# Nanobody substitutions at the surface of a bacterial cyclophilin-like domain

The starting design is a 125-residue nanobody that lays CDR3 along an edge strand of its target, a bacterial cyclophilin-like domain-containing protein. All structures and binding effects described here come from computation, not from experiment.

Target sequence: MKIKISIEGGDVLTATMEDNSAARDFVSLLPITLEMNDFAGTEKAAGSLPKNLSTEDAPQGHKPEAGDLAHYAPWNNLAAFYKADKYAGGLVLLGRIDGDPSALDIAYSITVTIEQLN

Starting nanobody: QVQLQESGGGTVQPGGSLKLSCSAAPEIVSSINSMGWFRQAPGQEREFVAGISSSSGYTYYADSVKGRFTISRDNAMNAVYLQMNSVKAEDTAVYYCAAGVLTTVGGIRILRMYWGQGTQVTVSS

Computed backbone of the complex, before any changes:
């Protein structure tokens, strides 16, 4: 399963989604436009999603790597990592950006439209 | 134009309690998807503290505040509250109210984030 991430005024990225409950729930929300804030110089993060994602099959947490699309269950959001960060409990991998995530390495907030690819 | 207004910040001794409030402007109230609190200490990155879903009422907490802080919502006032108990020096920060607002334009859902101006909490003996 692939998705398209269109950065307003910028690049278009694609990502390959994991086969897990949270990823399927996230894909069910598409298409969606998200305002994403920069956090820690490592990620762009959205606010709480309009639907709780099921984490019934998720491990306790995840150590994010550059290119990871993740769900932070304590806030019920989407985070897109452009750099690695430390292990976080409640972080669930949803998928990975295909290729270079550096288009996200911008100090200011961005708006993305995410949609399912065929 | 202020969309979220925090209040209740101030100075509190270690081990004490403080209650923060945040009210949403009427023009966004019907579209609020979630509300929550973030904080930023000097020289640190802004971090999540607590949140509450409008649809489910489910509450969320960062590990650092679990068991000490409680988030709640007053639907009659469209306000969110953060009860801070057993406060520690590391809780000293500017606390920001945040709201996720969900609208639909052209068949696409748009989730925007609104932020308050912040209220200072200082934990000092």
């Amino acid at each position: 399963m692939k998705i398209k991430i269109s950065i307003e005024g910028g690049d278009v990225l694609t990502a390959t989604m994991e086969d897990n409950s949270a990823a399927r729930d996230f894909v069910s929300l598409l298409p969606i436009t998200l305002e994403m804030n920069d956090f820690a110089g490592t990620e762009k993060a959205a606010g709480s999603l309009p639907k709780n994602l099921s984490t019934e099959d998720a491990p306790q947490g995840h150590k994010p790597e550059a290119g990871d699309l993740a769900h932070y269950a304590p806030w019920n959001n989407l985070a897109a990592f452009y750099k690695a960060d430390k292990y976080a409990g409640g972080l669930v991998l949803l998928g990975r950006i295909d290729g270079d995530p550096s288009a996200l390495d911008i100090a200011y907030s961005i708006t993305v439209t995410i949609e399912q690819l065929n | 134009q202020v969309q979220l207004q925090e209040s209740g910040g101030g100075t509190v001794q270690p081990g004490g309690s403080l209650k923060l409030s945040c009210s949403a402007a009427p023009e966004i109230v019907s579209s609020i998807n979630s509300m929550g609190w973030f904080r930023q200490a000097p020289g640190q990155e802004r971090e999540f503290v607590a949140g509450i879903s409008s649809s489910s009422g489910y509450t969320y907490y960062a590990d650092s505040v679990k068991g000490r802080f409680t988030i709640s919502r007053d639907n009659a006032m469209n306000a969110v509250y953060l009860q801070m108990n057993s406060v520690k020096a590391e809780d000293t920060a500017v606390y920001y109210c945040a709201a996720g607002v969900l609208t639909t334009v052209g068949g696409i859902r748009i989730l925007r984030m609104y932020w308050g101006q912040g209220t200072q909490v200082t934990v000092s003996s």

Numbering is sequential along each chain, not by an antibody scheme. Binder Arg109, Leu111 and Met113 make backbone hydrogen bonds with target Thr33 and Glu35. Binder Asn33 and Leu102 meet the target loop carrying Ser48 and Pro50, while binder Phe38, Phe48 and Tyr60 gather around target Trp75. Each candidate is compared with the parent sequence, the best design up to that point.

## The CDR3 strand and its surroundings

The first candidate carries S34A, R109I and M113E, and predicted binding is greatly reduced. The model finds no reliable binding arrangement. The changes remove the binder's Ser34 hydroxyl near target Ser48, the arginine that bonds to the target Leu29 backbone, and the methionine lying on target Gly47. Their effects cannot be separated.

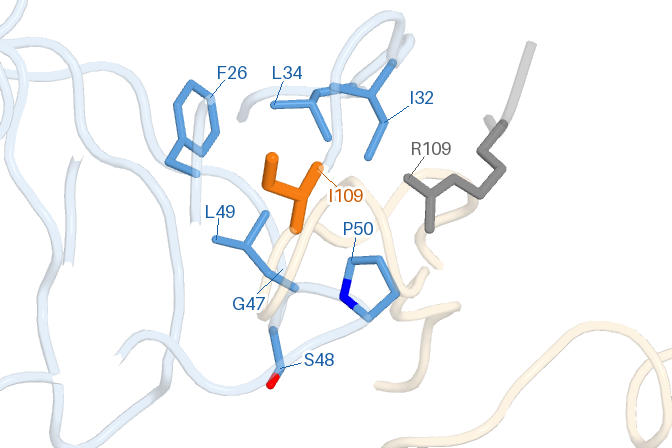
R109I overlaid on the parent's pose near target Ile32 and Pro50, with the old side chain gray, the new one orange and target residues blue. Dashes in these pictures mark polar contacts in a single prediction; the text follows the consensus of the predictions, so the two can differ.

With N33M, R109D and M113K, predicted affinity decreases sharply. The placement is again uncertain. Methionine cannot reproduce the hydrogen bond from binder Asn33 to the target Ser48 backbone, and aspartate reverses the charge at binder position 109. Either could contribute, as could the new lysine.

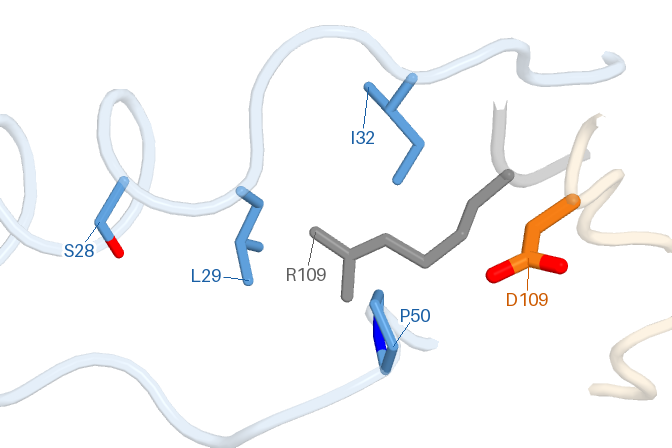
R109D with target Ser28, Leu29, Ile32 and Pro50.

The combination S56I, I110F and R112M scores far below the parent sequence. No dependable complex emerges. Of the original residues, only binder Ile110 packs appreciably, against target Thr33. A rigid aromatic ring may fit poorly there, although this is not tested alone.

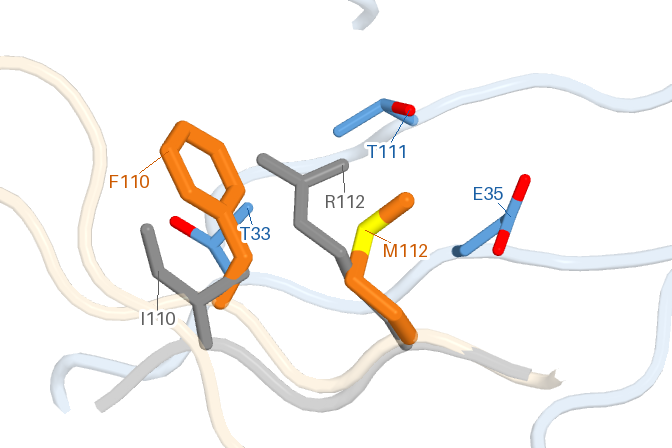
I110F and R112M overlaid on the parent's pose beside target Thr33, Glu35 and Thr111.

G36S, G51P and L111D make the nanobody much less likely to bind, by the model. Its position on the target is unresolved. Aspartate puts a charge where binder Leu111 packs against target Leu34 and Gly47, which is probably costly. Replacing the glycines near target Trp75 may also strain the nanobody's fold.

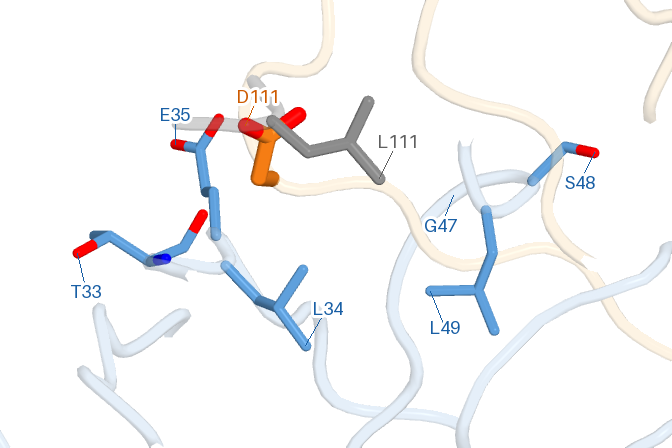
L111D overlaid on the parent's pose near target Leu34, Gly47 and Leu49.

## CDR2 and the flanks of CDR3

With S53R, G100S and R112K, predicted affinity increases, and this candidate becomes the parent sequence. Binder positions 53 and 100 previously make no persistent contact. Arg53 in CDR2 now reaches target Asn52 and the Leu49 backbone, while Ser100 in CDR3 sits on target Gly47 and Ser48 and bonds to the latter's backbone. Binder Ser34 also gains a hydrogen bond to target Ser48, whereas Lys112 stays peripheral. Supplying polar partners to these exposed loop groups plausibly explains the gain.

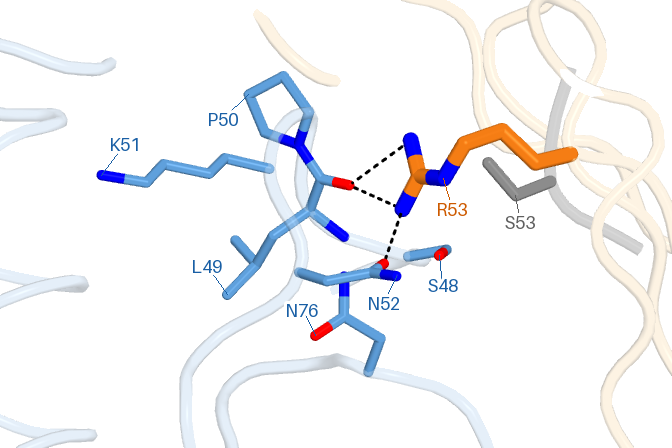
S53R with target Leu49, Asn52 and Asn76.

Y60L, L102V and R109E together score far below the new parent. The model cannot place this candidate with confidence. It gives up the binder Tyr60 ring and hydroxyl, which engage target Pro74, Asn76 and Asn52, shortens the side chain on target Pro50 and makes binder position 109 acidic.

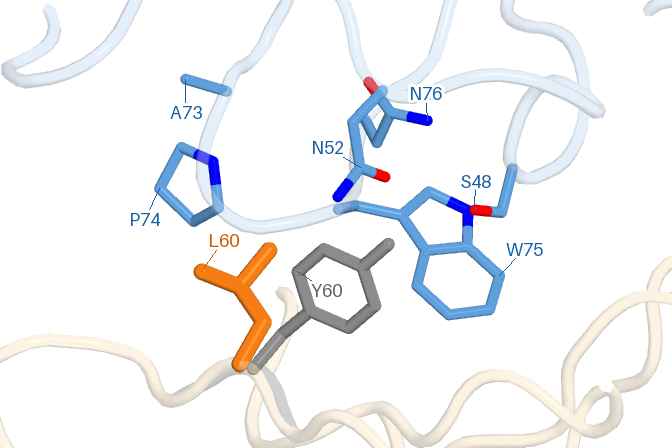
Y60L overlaid on the parent's pose near target Asn52, Pro74 and Asn76.

For M113H alone, predicted binding is strongly reduced. No convincing pose remains. Binder Met113 lies against target Gly47 and Trp75, and a short, rigid histidine may be unable to follow the same path as that flexible side chain.

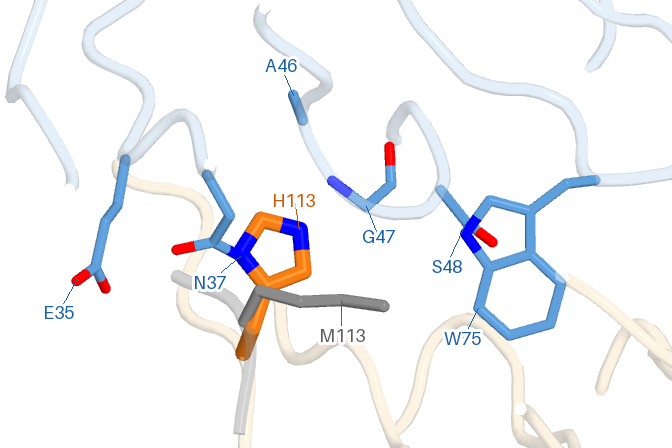
M113H with target Glu35, Asn37, Gly47 and Trp75.

L111V scores above the parent sequence and is carried forward. Valine keeps the backbone bonds to target Thr33 and Glu35 and the packing on target Leu34 and Gly47, but no longer reaches Leu49. Its beta-branched side chain favors an extended strand, which may stabilize the pairing. Elsewhere, binder Arg53 shifts from the target Leu49 backbone to that of Ala73 and Pro74, and binder Tyr60 loses its bond to target Asn52.

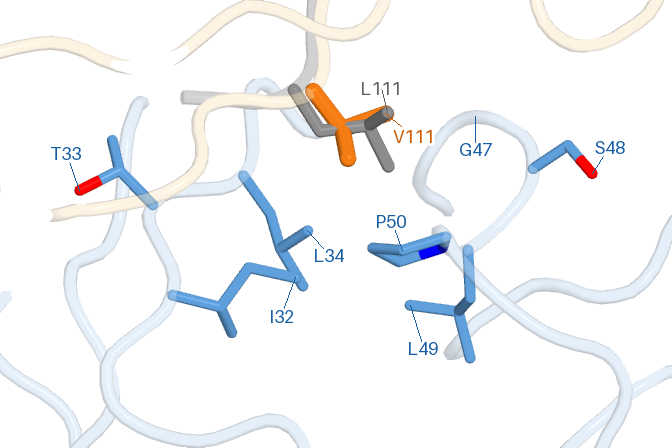
L111V with target Ile32, Leu34, Gly47 and Leu49.

When G51D, Y60F and R109K are introduced, predicted affinity decreases. Binder Phe60 still packs on target Pro74, and Lys109 retains the bond to the target Leu29 backbone. However, binder Ser34 loses target Ser48 and Trp75, and binder Ser100 also leaves Trp75. The added aspartate may disturb this region, though it only grazes the target.

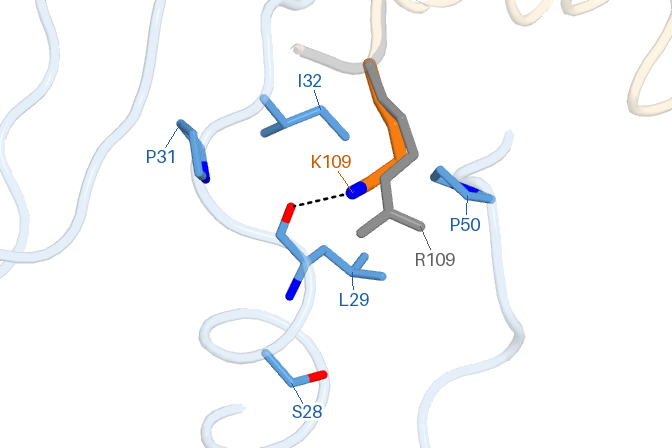
R109K with target Leu29, Ile32 and Pro50.

## Around target Pro50 and Gly47

The candidate with N33Y, L102I and K112R is far less likely to bind, by the model. Binder Ile102 still rests on target Pro50, and position 112 remains marginal. Binder Tyr33 packs on target Leu49 and Pro50 and bonds to the Pro50 backbone, but forfeits the asparagine's bonds to the Ser48 and Leu49 backbone. Binder Arg53 also releases target Ala73 and Pro74. The bulky tyrosine is a plausible cause.

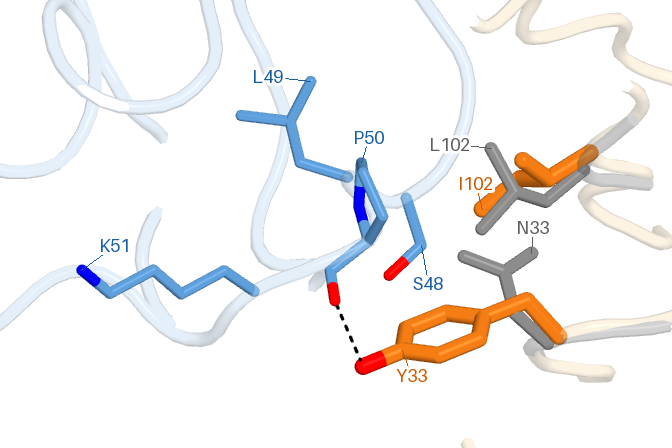
N33Y and L102I with target Ser48, Leu49 and Pro50.

Y60L, L102R and R109L lead to a large decrease in predicted affinity. The new side chains preserve packing on target Pro74 and Pro50, but hydrogen bonds disappear from binder position 109 to target Leu29, from binder Asn33 to target Leu49, and from binder Arg53 to target Ala73 and Pro74. Retained packing apparently does not compensate for these dispersed losses.

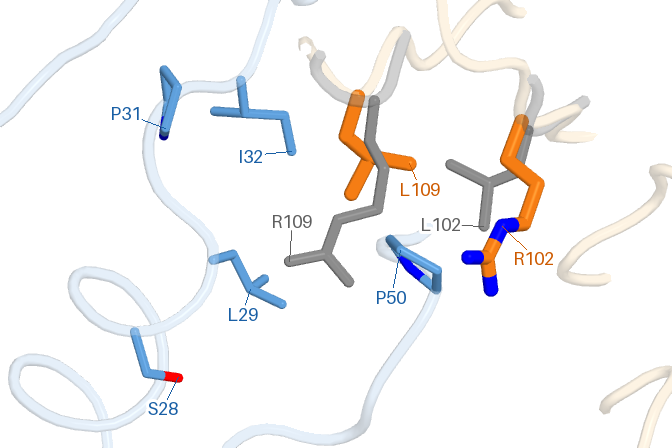
R109L and L102R with target Leu29, Ile32 and Pro50.

With Y58S, R109I and M113E, predicted binding is improved, giving a new parent sequence. Binder Glu113 stays on target Gly47 and hydrogen-bonds to Asn37 and Trp75, suitable donors for a carboxylate, although the backbone bond to Glu35 is lost. Binder Ile109 drops the bond to target Leu29 but keeps its pairing with Thr33 and packing on Pro50. Binder position 58 has no lasting contact before or after, and Tyr60 regains target Asn52.

R109I and M113E also appear in the first candidate, so their value evidently depends on context. Here binder Ser34 is intact, Y58S is present and the parent has changed, and any of these differences could matter.

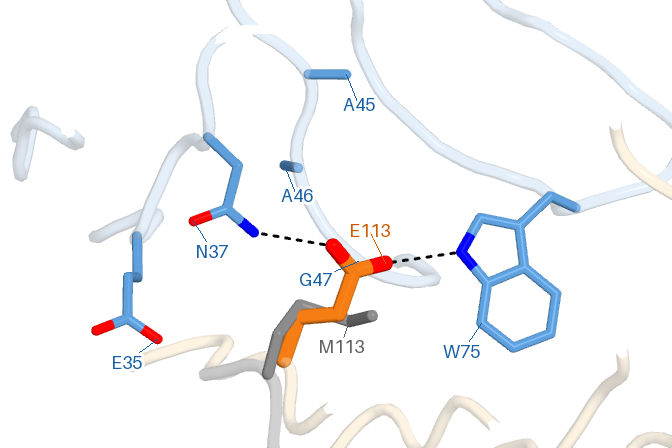
M113E with target Asn37, Gly47 and Trp75.

L102I alone leaves predicted binding essentially unchanged and is not retained. Both isomers pack on target Pro50, suggesting that either aliphatic shape serves. This also points away from L102I as the source of the earlier loss alongside N33Y.

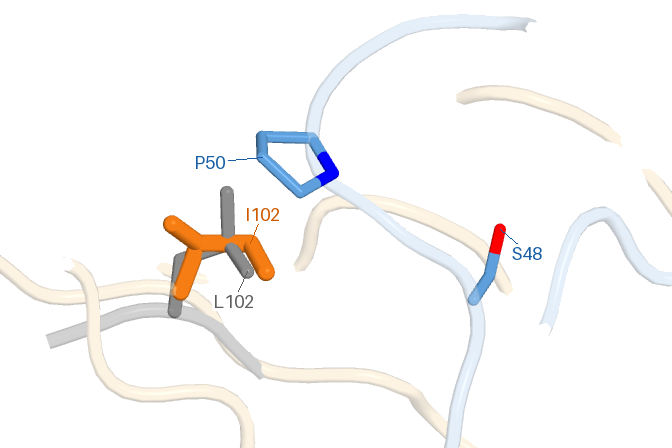
L102I with target Ser48 and Pro50.

## Beside target Trp75

G51S, S100I and K112T score far below the parent sequence. Binder Ser51 gains a bond to the target Pro74 backbone and packs on Trp75, while Thr112 makes no stable contact. Binder Ile100 also reaches Trp75 but lacks the hydroxyl that bonds to target Ser48. Binder Asn33 loses its own Ser48 bond, and Val111 leaves target Gly47. Extra bulk may be pushing this closely fitted loop away.

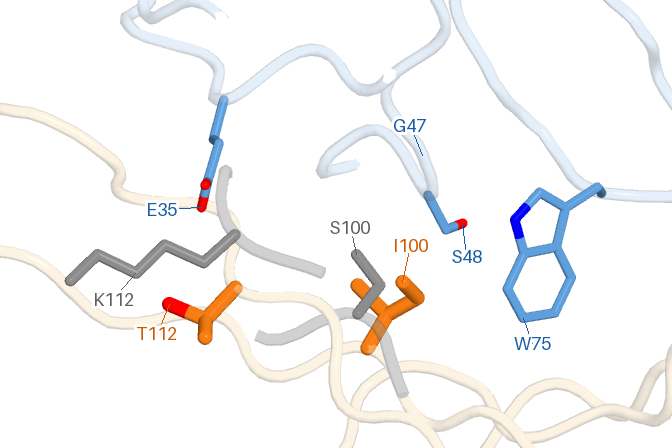
S100I and K112T with target Glu35, Gly47, Ser48 and Trp75.

For M35I, predicted binding is about the same, and the parent sequence is kept. Both methionine and isoleucine at this CDR1 position only brush target Trp75, consistent with a minor role at the interface.

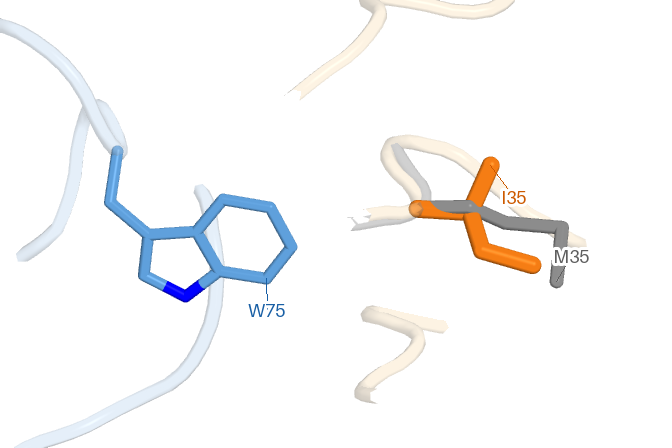
M35I beside target Trp75.

## The resulting complex

The best design carries S53R, Y58S, G100S, R109I, L111V, R112K and M113E. It scores far above the starting design, and its interface is modelled with confidence.

Final nanobody: QVQLQESGGGTVQPGGSLKLSCSAAPEIVSSINSMGWFRQAPGQEREFVAGIRSSSGSTYYADSVKGRFTISRDNAMNAVYLQMNSVKAEDTAVYYCAASVLTTVGGIIIVKEYWGQGTQVTVSS

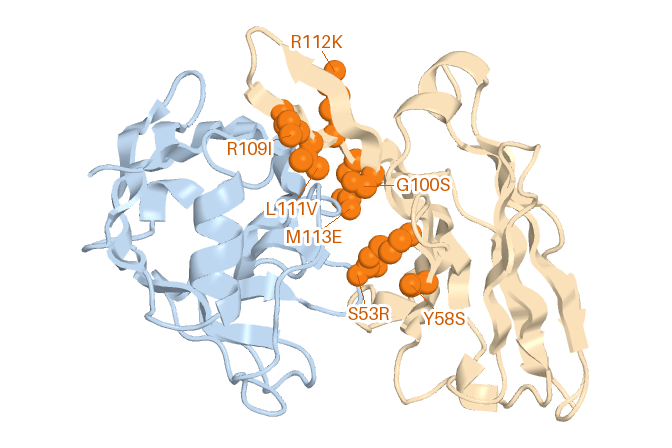
The final complex, with the target pale blue, the binder pale orange and side chains that differ from the start as orange spheres.

## What the target asks of a binder

The predictions favor a CDR3 strand paired with target Thr33 and Glu35, with a compact hydrophobic residue at binder position 111. Valine there is the only improvement traced to a single substitution. Target Pro50 accepts leucine or isoleucine at binder position 102, and isoleucine at 109 in a suitable background.

Around target Ser48, the model favors small polar side chains: binder Asn33, Ser34 and Ser100. Binder Arg53 supplies a long donor for target Asn52 and the Ala73 and Pro74 backbone, and binder Glu113 supplies an acceptor for target Asn37 and Trp75. Binder Phe38, Phe48 and Tyr60 provide aromatic cover for the loop bearing target Pro74 and Trp75.

The clearest substitution to avoid is histidine at binder position 113. Larger side chains at 33 or 100, acids at 109 or 111, and replacement of binder Gly51 or Tyr60 also accompany reduced predicted binding, but only in combinations, so those cautions are less certain.